The binder covers a patch of the molybdopterin synthase sulfur carrier subunit from Algoriphagus where hydrophobic strand residues meet the C-terminal loop, with charged side chains around the rim. It is a 91-residue minibinder that reaches this surface with helices 1 and 2. All structures and outcomes here are computed, and none has been measured in a lab.

Target sequence: MIQVKYFGVIAEAAQRDSENIAENNMTLAQVLMELSTRHSLGDYHFQVAINRKIVSEDSDQVLSDGDEIAFLPPFSGG

Starting binder sequence: SLEGLSPEELKKEVKRRTKIMLKNSKVAAKERFEREKARMEDKSEKAIRRLRKKLINQHAEWFEIHATGLGVKAKKARRLAREALKKALAQ

Backbone model:
């Protein structure tokens, strides 16, 4: 199982703080497409972390059992 | 942008961004705390304490992930966030 966490306004849009999904040799990009469609996240800006490290949304990284994905609203730095 | 900064300029900019991010995290946590309290069916002190703890942990995690992305050490980020968020959500 892969754990997905949603933070801030993304959690409100998804109507949940977290969920578990099955690992099916999906890449990060494939999982993001599926979850963004499922929860209608297209109008939201977010960054993504795998195992608490921010990564590119178009990563070819294949997700493994026990991986954690986080949808993170951006912090304004400036 | 952080690109092209000297080591000292980078350190100063990271410190500045971290301070802003921590302030924004406290505001976001407080606003969500008030919204969720207003929606709760069970408004007992125990239920409110559980909500407060949940939101502290969530917003501290959110802050830590971003702060470590800027190069802040994880233990420091975790300590700063939890300390500030506990105070911000205290009644």
């Amino acid at each position: 199982m892969i754990q997905v966490k949603y933070f801030g306004v993304i959690a409100e849009a998804a109507q949940r703080d977290s969920e578990n999904i099955a690992e099916n040799n999906m890449t990060l990009a494939q999982v993001l497409m599926e979850l963004s469609t499922r929860h209608s996240l297209g109008d939201y800006h977010f960054q993504v972390a795998i195992n608490r490290k921010i990564v590119s949304e178009d990563s070819d990284q294949v997700l493994s059992d026990g991986d954690e994905i986080a949808f993170l609203p951006p912090f304004s730095g400036g | 942008s952080l690109e092209g900064l000297s080591p000292e300029e980078l350190k100063k900019e990271v410190k500045r961004r971290t301070k802003i991010m921590l302030k924004n995290s406290k505001v976001a946590a407080k606003e969500r705390f008030e919204r969720e309290k207003a929606r709760m069916e069970d408004k007992s002190e125990k239920a409110i304490r559980r909500l407060r703890k949940k939101l502290i942990n969530q917003h501290a995690e959110w802050f830590e992930i971003h702060a470590t992305g800027l190069g802040v050490k994880a233990k420091k980020a975790r300590r700063l966030a939890r300390e500030a968020l506990k105070k911000a959500l205290a009644q």

## Design 1: p.Glu61Asp and p.Trp62Thr

With p.Glu61Asp and p.Trp62Thr in helix 2, the binder is predicted to bind worse than the start, which remains the running best. The shorter Asp61 keeps the salt bridge to target Arg52 but loses the one to Lys5. Trp62 lies against target Phe7, Leu72, Pro73 and Phe75, whereas threonine only grazes Phe7 and Leu72. The effects of the two swaps cannot be separated.

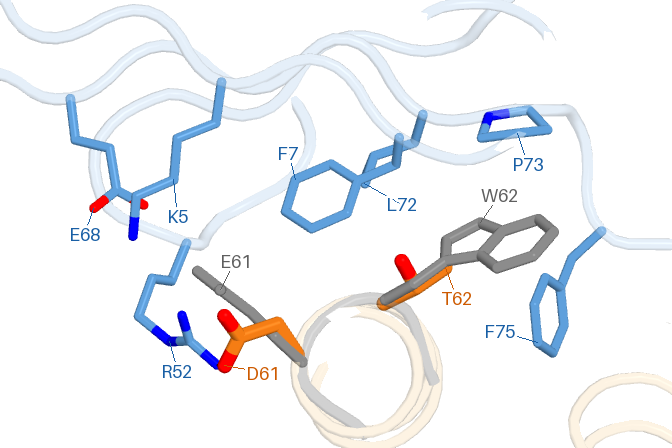
The swaps p.Glu61Asp and p.Trp62Thr, with old side chains gray, new ones orange, and target residues including Lys5, Phe7, Arg52 and Phe75 blue. Throughout, dashed lines are the polar contacts of just the one model drawn; the discussion ignores those that don't recur across predictions.

## Design 2: p.Arg32Val

The helix 1 swap p.Arg32Val is disfavored by the calculation. Arginine forms a salt bridge with Asp17 in a target loop, while valine makes no lasting contact, probably because it is too short to reach the target.

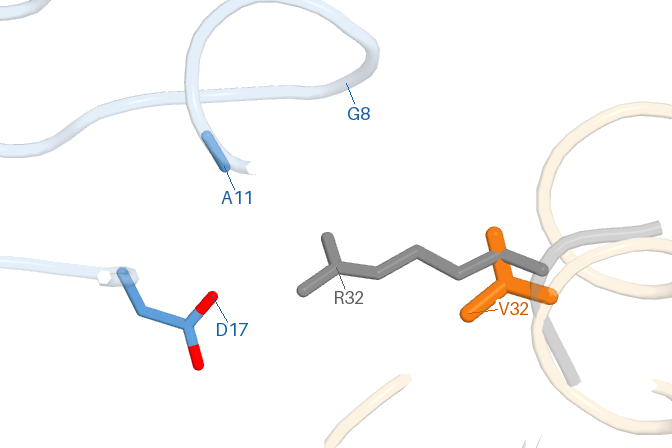
The swap p.Arg32Val beside target Gly8, Ala11 and Asp17.

## Design 3: p.Ile65Tyr

Making p.Ile65Tyr in helix 2 is expected to give a weaker binder. Isoleucine rests on target Arg52, Ile54 and Leu72. Tyrosine gives up Ile54 but adds target Phe7, Ala49 and Ala70 and a hydrogen bond to Glu68. Its wider reach brings no benefit, perhaps because the ring crowds this site.

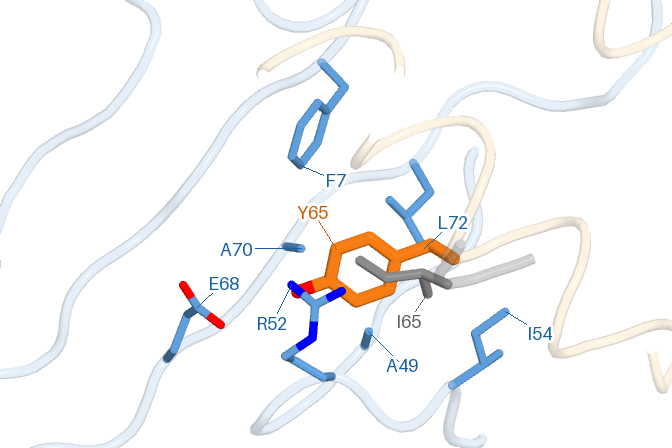
The swap p.Ile65Tyr among target Phe7, Arg52, Ile54, Glu68 and Leu72.

## Design 4: p.Arg32His and p.Phe63Trp

Together, p.Arg32His and p.Phe63Trp are disfavored by the calculation. In helix 2, Trp63 settles against target Phe75, which phenylalanine only brushes. His32, however, loses the salt bridge to target Asp17 and scarcely reaches Glu12. That loss may outweigh the added packing, though neither swap is tested alone.

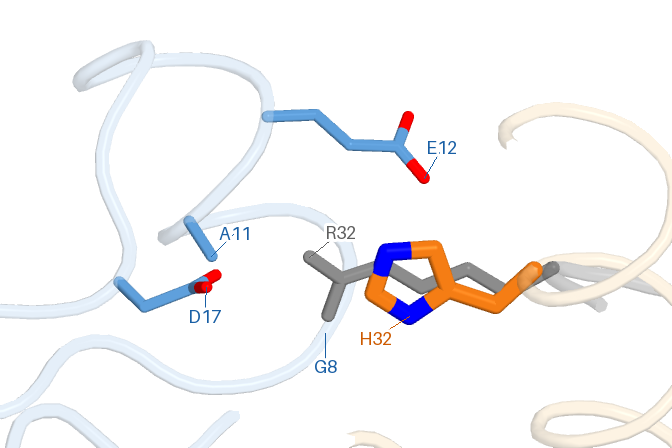
The swap p.Arg32His with target Gly8, Ala11, Glu12 and Asp17.

## Design 5: p.Gly69Asn

The design carrying p.Gly69Asn is predicted to bind better and becomes the running best. Glycine at this helix 2 position has no stable contact. Asparagine hydrogen-bonds to the backbone of target Arg52 and Ile54 and leans on Lys53 and Ile54. Its amide plausibly suits a loop whose backbone groups are available for pairing.

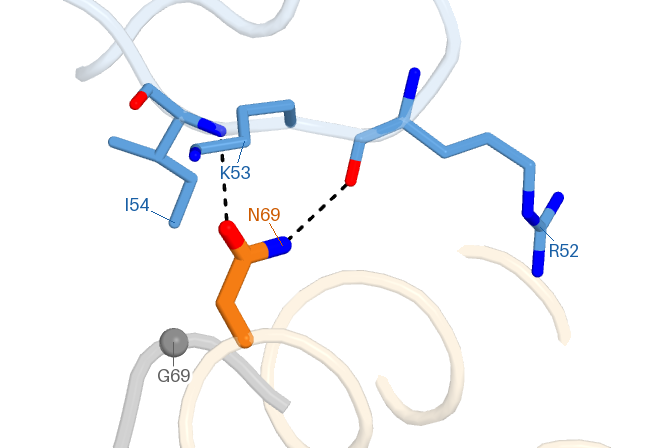
The swap p.Gly69Asn next to target Arg52, Lys53 and Ile54.

## Design 6: p.Arg32Pro and p.Glu64Asp

A weaker binder is expected from p.Arg32Pro with p.Glu64Asp, so neither is kept. Asp64 in helix 2 preserves the salt bridge to target Arg52, but Pro32 loses arginine's contacts with target Glu12 and Asp17. Proline also tends to disrupt helices, making it the likelier cause, although the pairing leaves this open.

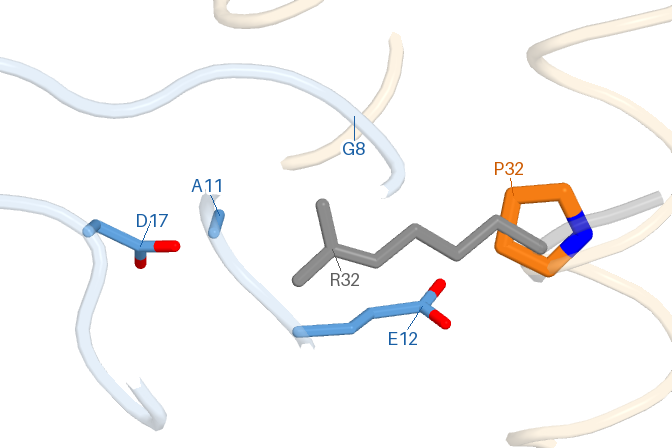
The swap p.Arg32Pro near target Gly8, Ala11, Glu12 and Asp17.

## Design 7: p.Trp62Ala

The calculation favors p.Trp62Ala, which joins the running best. Alanine still touches target Phe7, but gives up tryptophan's packing against Pro73 and Phe75 and its hydrogen bond to the Pro73 backbone. Meanwhile, binder Gln58 gains a hydrogen bond to the backbone of target Tyr6 and contact with Phe7. Removing the bulky ring may let helix 2 sit better against that strand.

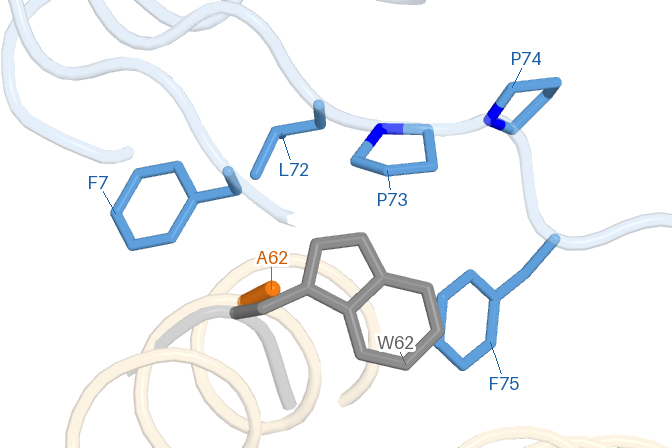
The swap p.Trp62Ala with target Phe7, Leu72, Pro73 and Phe75.

## Design 8: p.Lys54Arg

With p.Lys54Arg in helix 2, the design is expected to be a stronger binder, and the swap carries forward. Either residue forms a salt bridge with target Asp17, so the direct contacts do not explain the gain. A new hydrogen bond from binder Gln58 to the backbone of target Gly8 may contribute.

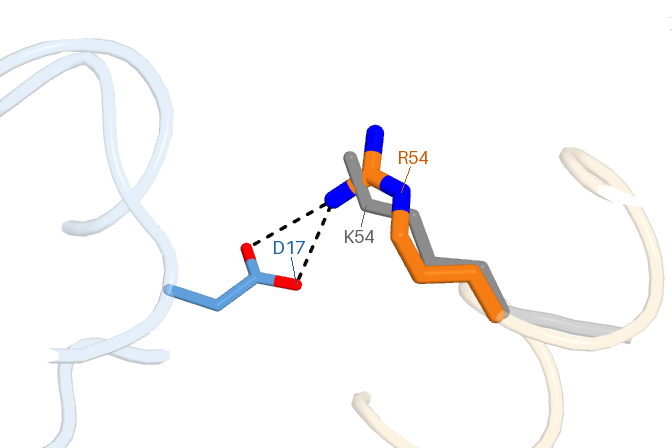
The swap p.Lys54Arg beside target Asp17.

## Design 9: p.Asn24Ala and p.Arg32Tyr

The design combining p.Asn24Ala and p.Arg32Tyr in helix 1 is predicted to bind worse and is set aside. Ala24 meets target Phe75, where asparagine has no regular partner. Tyr32 stays against target Glu12 without the salt bridge to Asp17, and binder Gln58 trades its hydrogen bond to the target Tyr6 backbone for one to Asp17. Either swap could be responsible.

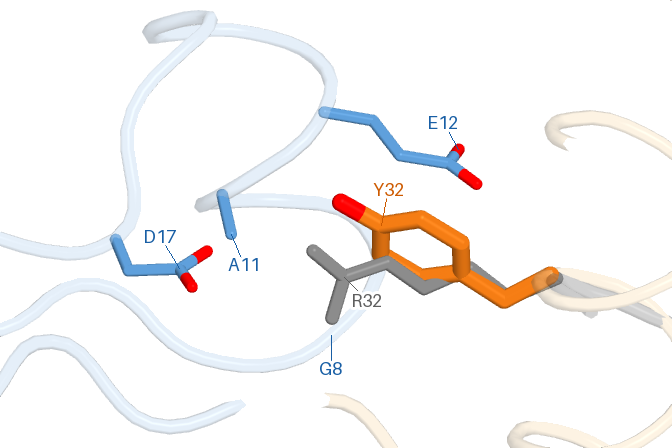
The swap p.Arg32Tyr alongside target Gly8, Ala11, Glu12 and Asp17.

## Design 10: p.Asn24Glu and p.Gln58Asn

The pair p.Asn24Glu and p.Gln58Asn is favored by the calculation, and both enter the running best. Unlike asparagine, Glu24 engages the target's C-terminal loop, lying against Phe75 and Ser76 and hydrogen-bonding to the side chain and backbone of Ser76. Asn58 keeps glutamine's contacts with target Tyr6, Phe7 and Gly8 but leaves Asp17. The new hold on the loop is a plausible reason, though neither swap can be credited alone.

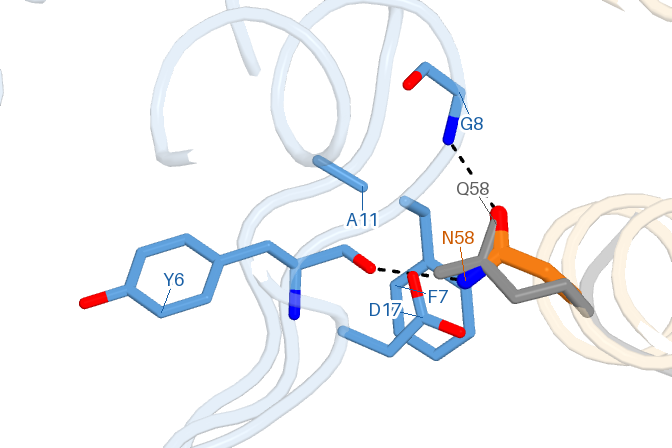
The swap p.Gln58Asn with target Tyr6, Phe7, Gly8 and Asp17.

## Design 11: p.Arg54Lys

After the reverse swap p.Arg54Lys, the design is predicted to bind about as well, and Arg54 stays. Lysine now only skims target Asp17, where arginine forms a salt bridge. Arginine's advantage in design 8 therefore seems to depend on the surrounding residues.

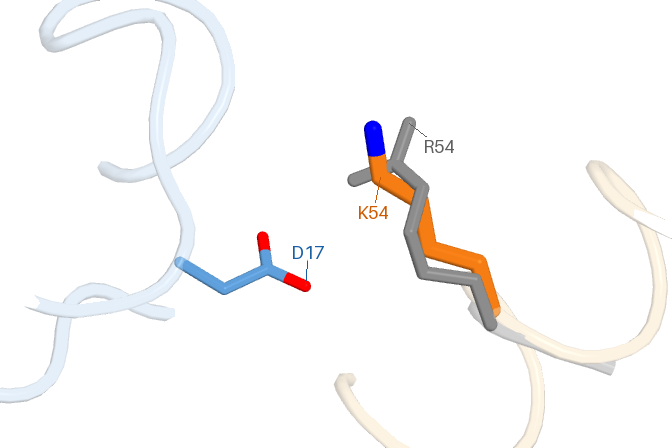
The swap p.Arg54Lys near target Asp17.

## Design 12: p.Arg32Phe

The calculation is roughly indifferent to p.Arg32Phe, which is not adopted. Phenylalanine loses the salt bridge to target Asp17 but, like arginine, lies against Gly8 and Glu12. In this background, covering that surface may be enough without a positive charge.

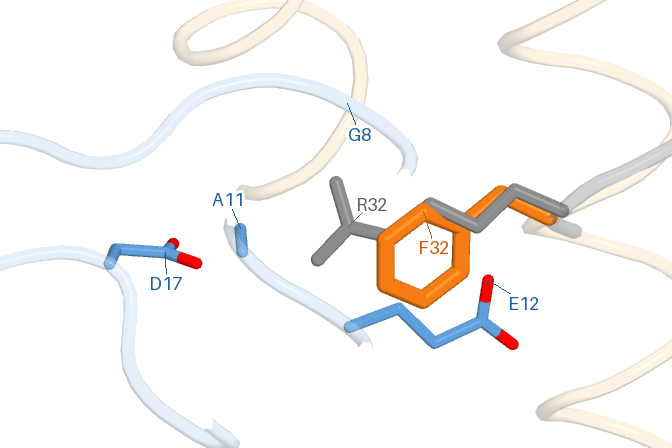
The swap p.Arg32Phe beside target Gly8, Ala11, Glu12 and Asp17.

## Design 13: p.His66Tyr

Predicted binding is about the same with p.His66Tyr in helix 2, so histidine remains. Both rings contact target Ile54, Leu72 and Phe75 and hydrogen-bond to the Pro73 backbone, and tyrosine also reaches Gln47. Either polar aromatic side chain appears to fill the role.

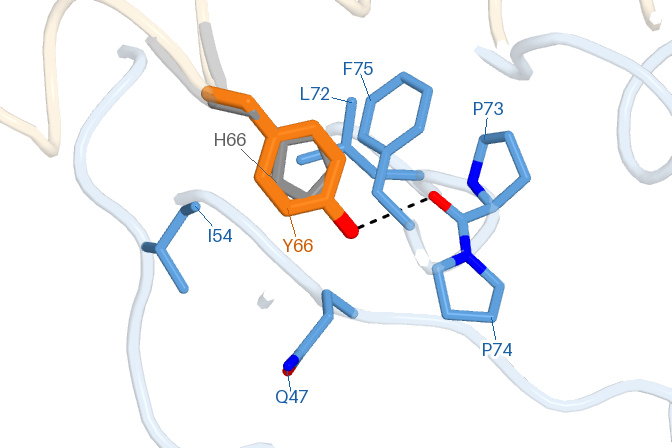
The swap p.His66Tyr among target Gln47, Ile54, Leu72, Pro73 and Phe75.

## Design 14: p.Arg16Thr

The helix 1 swap p.Arg16Thr is expected to give a similar binder and is left out. Arginine only brushes target Gly78, and threonine has no persistent contact, suggesting that this edge position contributes little.

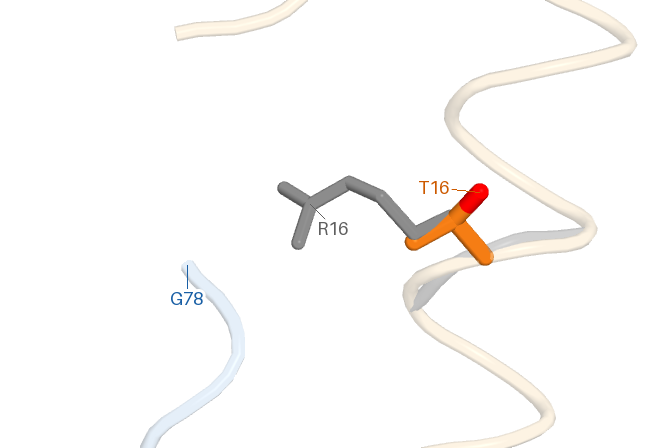
The swap p.Arg16Thr with target Gly78.

## Design 15: p.Ile65Asn

With p.Ile65Asn, the binder is predicted to bind worse, so isoleucine is retained. Asparagine still meets target Arg52 and Leu72 but loses Phe7. A polar amide with no hydrogen bond to the target probably suits this largely hydrophobic spot poorly.

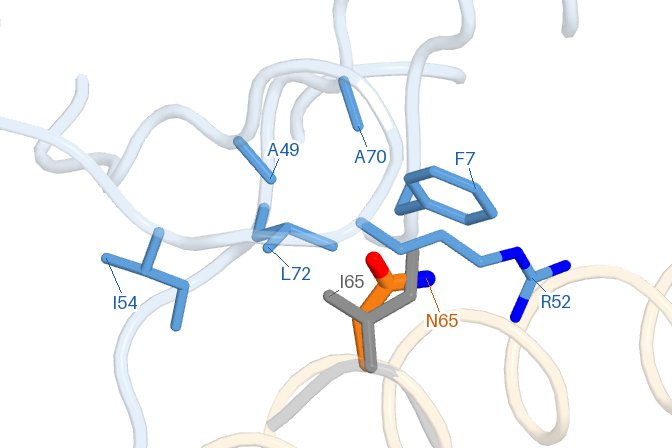
The swap p.Ile65Asn amid target Phe7, Arg52, Ile54 and Leu72.

## Design 16: p.Glu36Asn

The helix 1 swap p.Glu36Asn is neither favored nor disfavored by the calculation, and the running best stands. Asparagine replaces a like-charge approach to target Glu12 with a hydrogen bond. However, binder Arg39 loses its salt bridge to that glutamate, and binder Arg32 moves its own from target Asp17 to Glu12. These changes may cancel out.

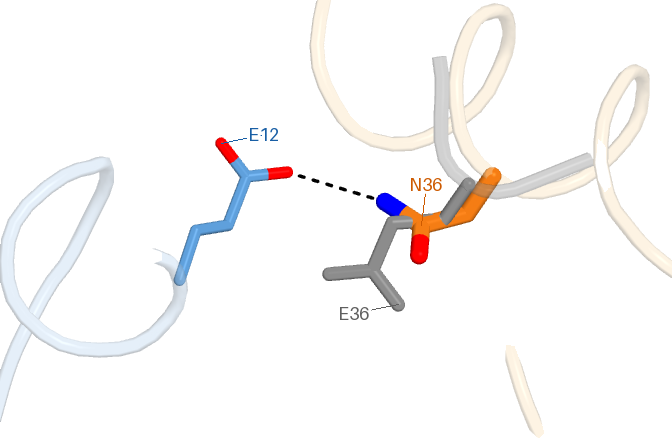
The swap p.Glu36Asn next to target Glu12.

## The overall best and what the target wants

Design 10 is the overall best and is predicted to bind far better than the start. It carries p.Asn24Glu, p.Lys54Arg, p.Gln58Asn, p.Trp62Ala and p.Gly69Asn.

Final binder sequence: SLEGLSPEELKKEVKRRTKIMLKESKVAAKERFEREKARMEDKSEKAIRRLRKRLINNHAEAFEIHATNLGVKAKKARRLAREALKKALAQ

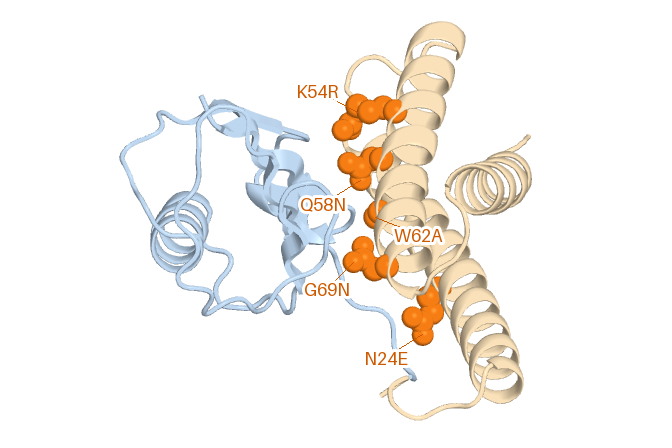
The whole final complex, with the target pale blue, the binder pale orange, and side chains that differ from the start as orange spheres.

Over the target's hydrophobic center of Phe7, Ile54, Leu72 and Phe75, the predictions favor fit above bulk: a small alanine at binder position 62, an aliphatic isoleucine at 65, and histidine or tyrosine at 66. Around it, they favor side chains that hydrogen-bond to the target backbone. Binder Asn69 is the clearest case, while Glu24 and Asn58 are supported as a pair.

At the rim, the favored design sets binder Glu61 against target Lys5 and Arg52, binder Glu64 against Arg52, and arginines against target Glu12 and Asp17. Binder position 32 seems to need a side chain that reaches and covers the target surface, with arginine serving throughout and phenylalanine matching it in the final background. The predictions argue against valine at 32 and against tyrosine or asparagine at 65. Histidine, proline or tyrosine at 32 and a shortened acid at 61 also merit caution, though each is disfavored only alongside another swap.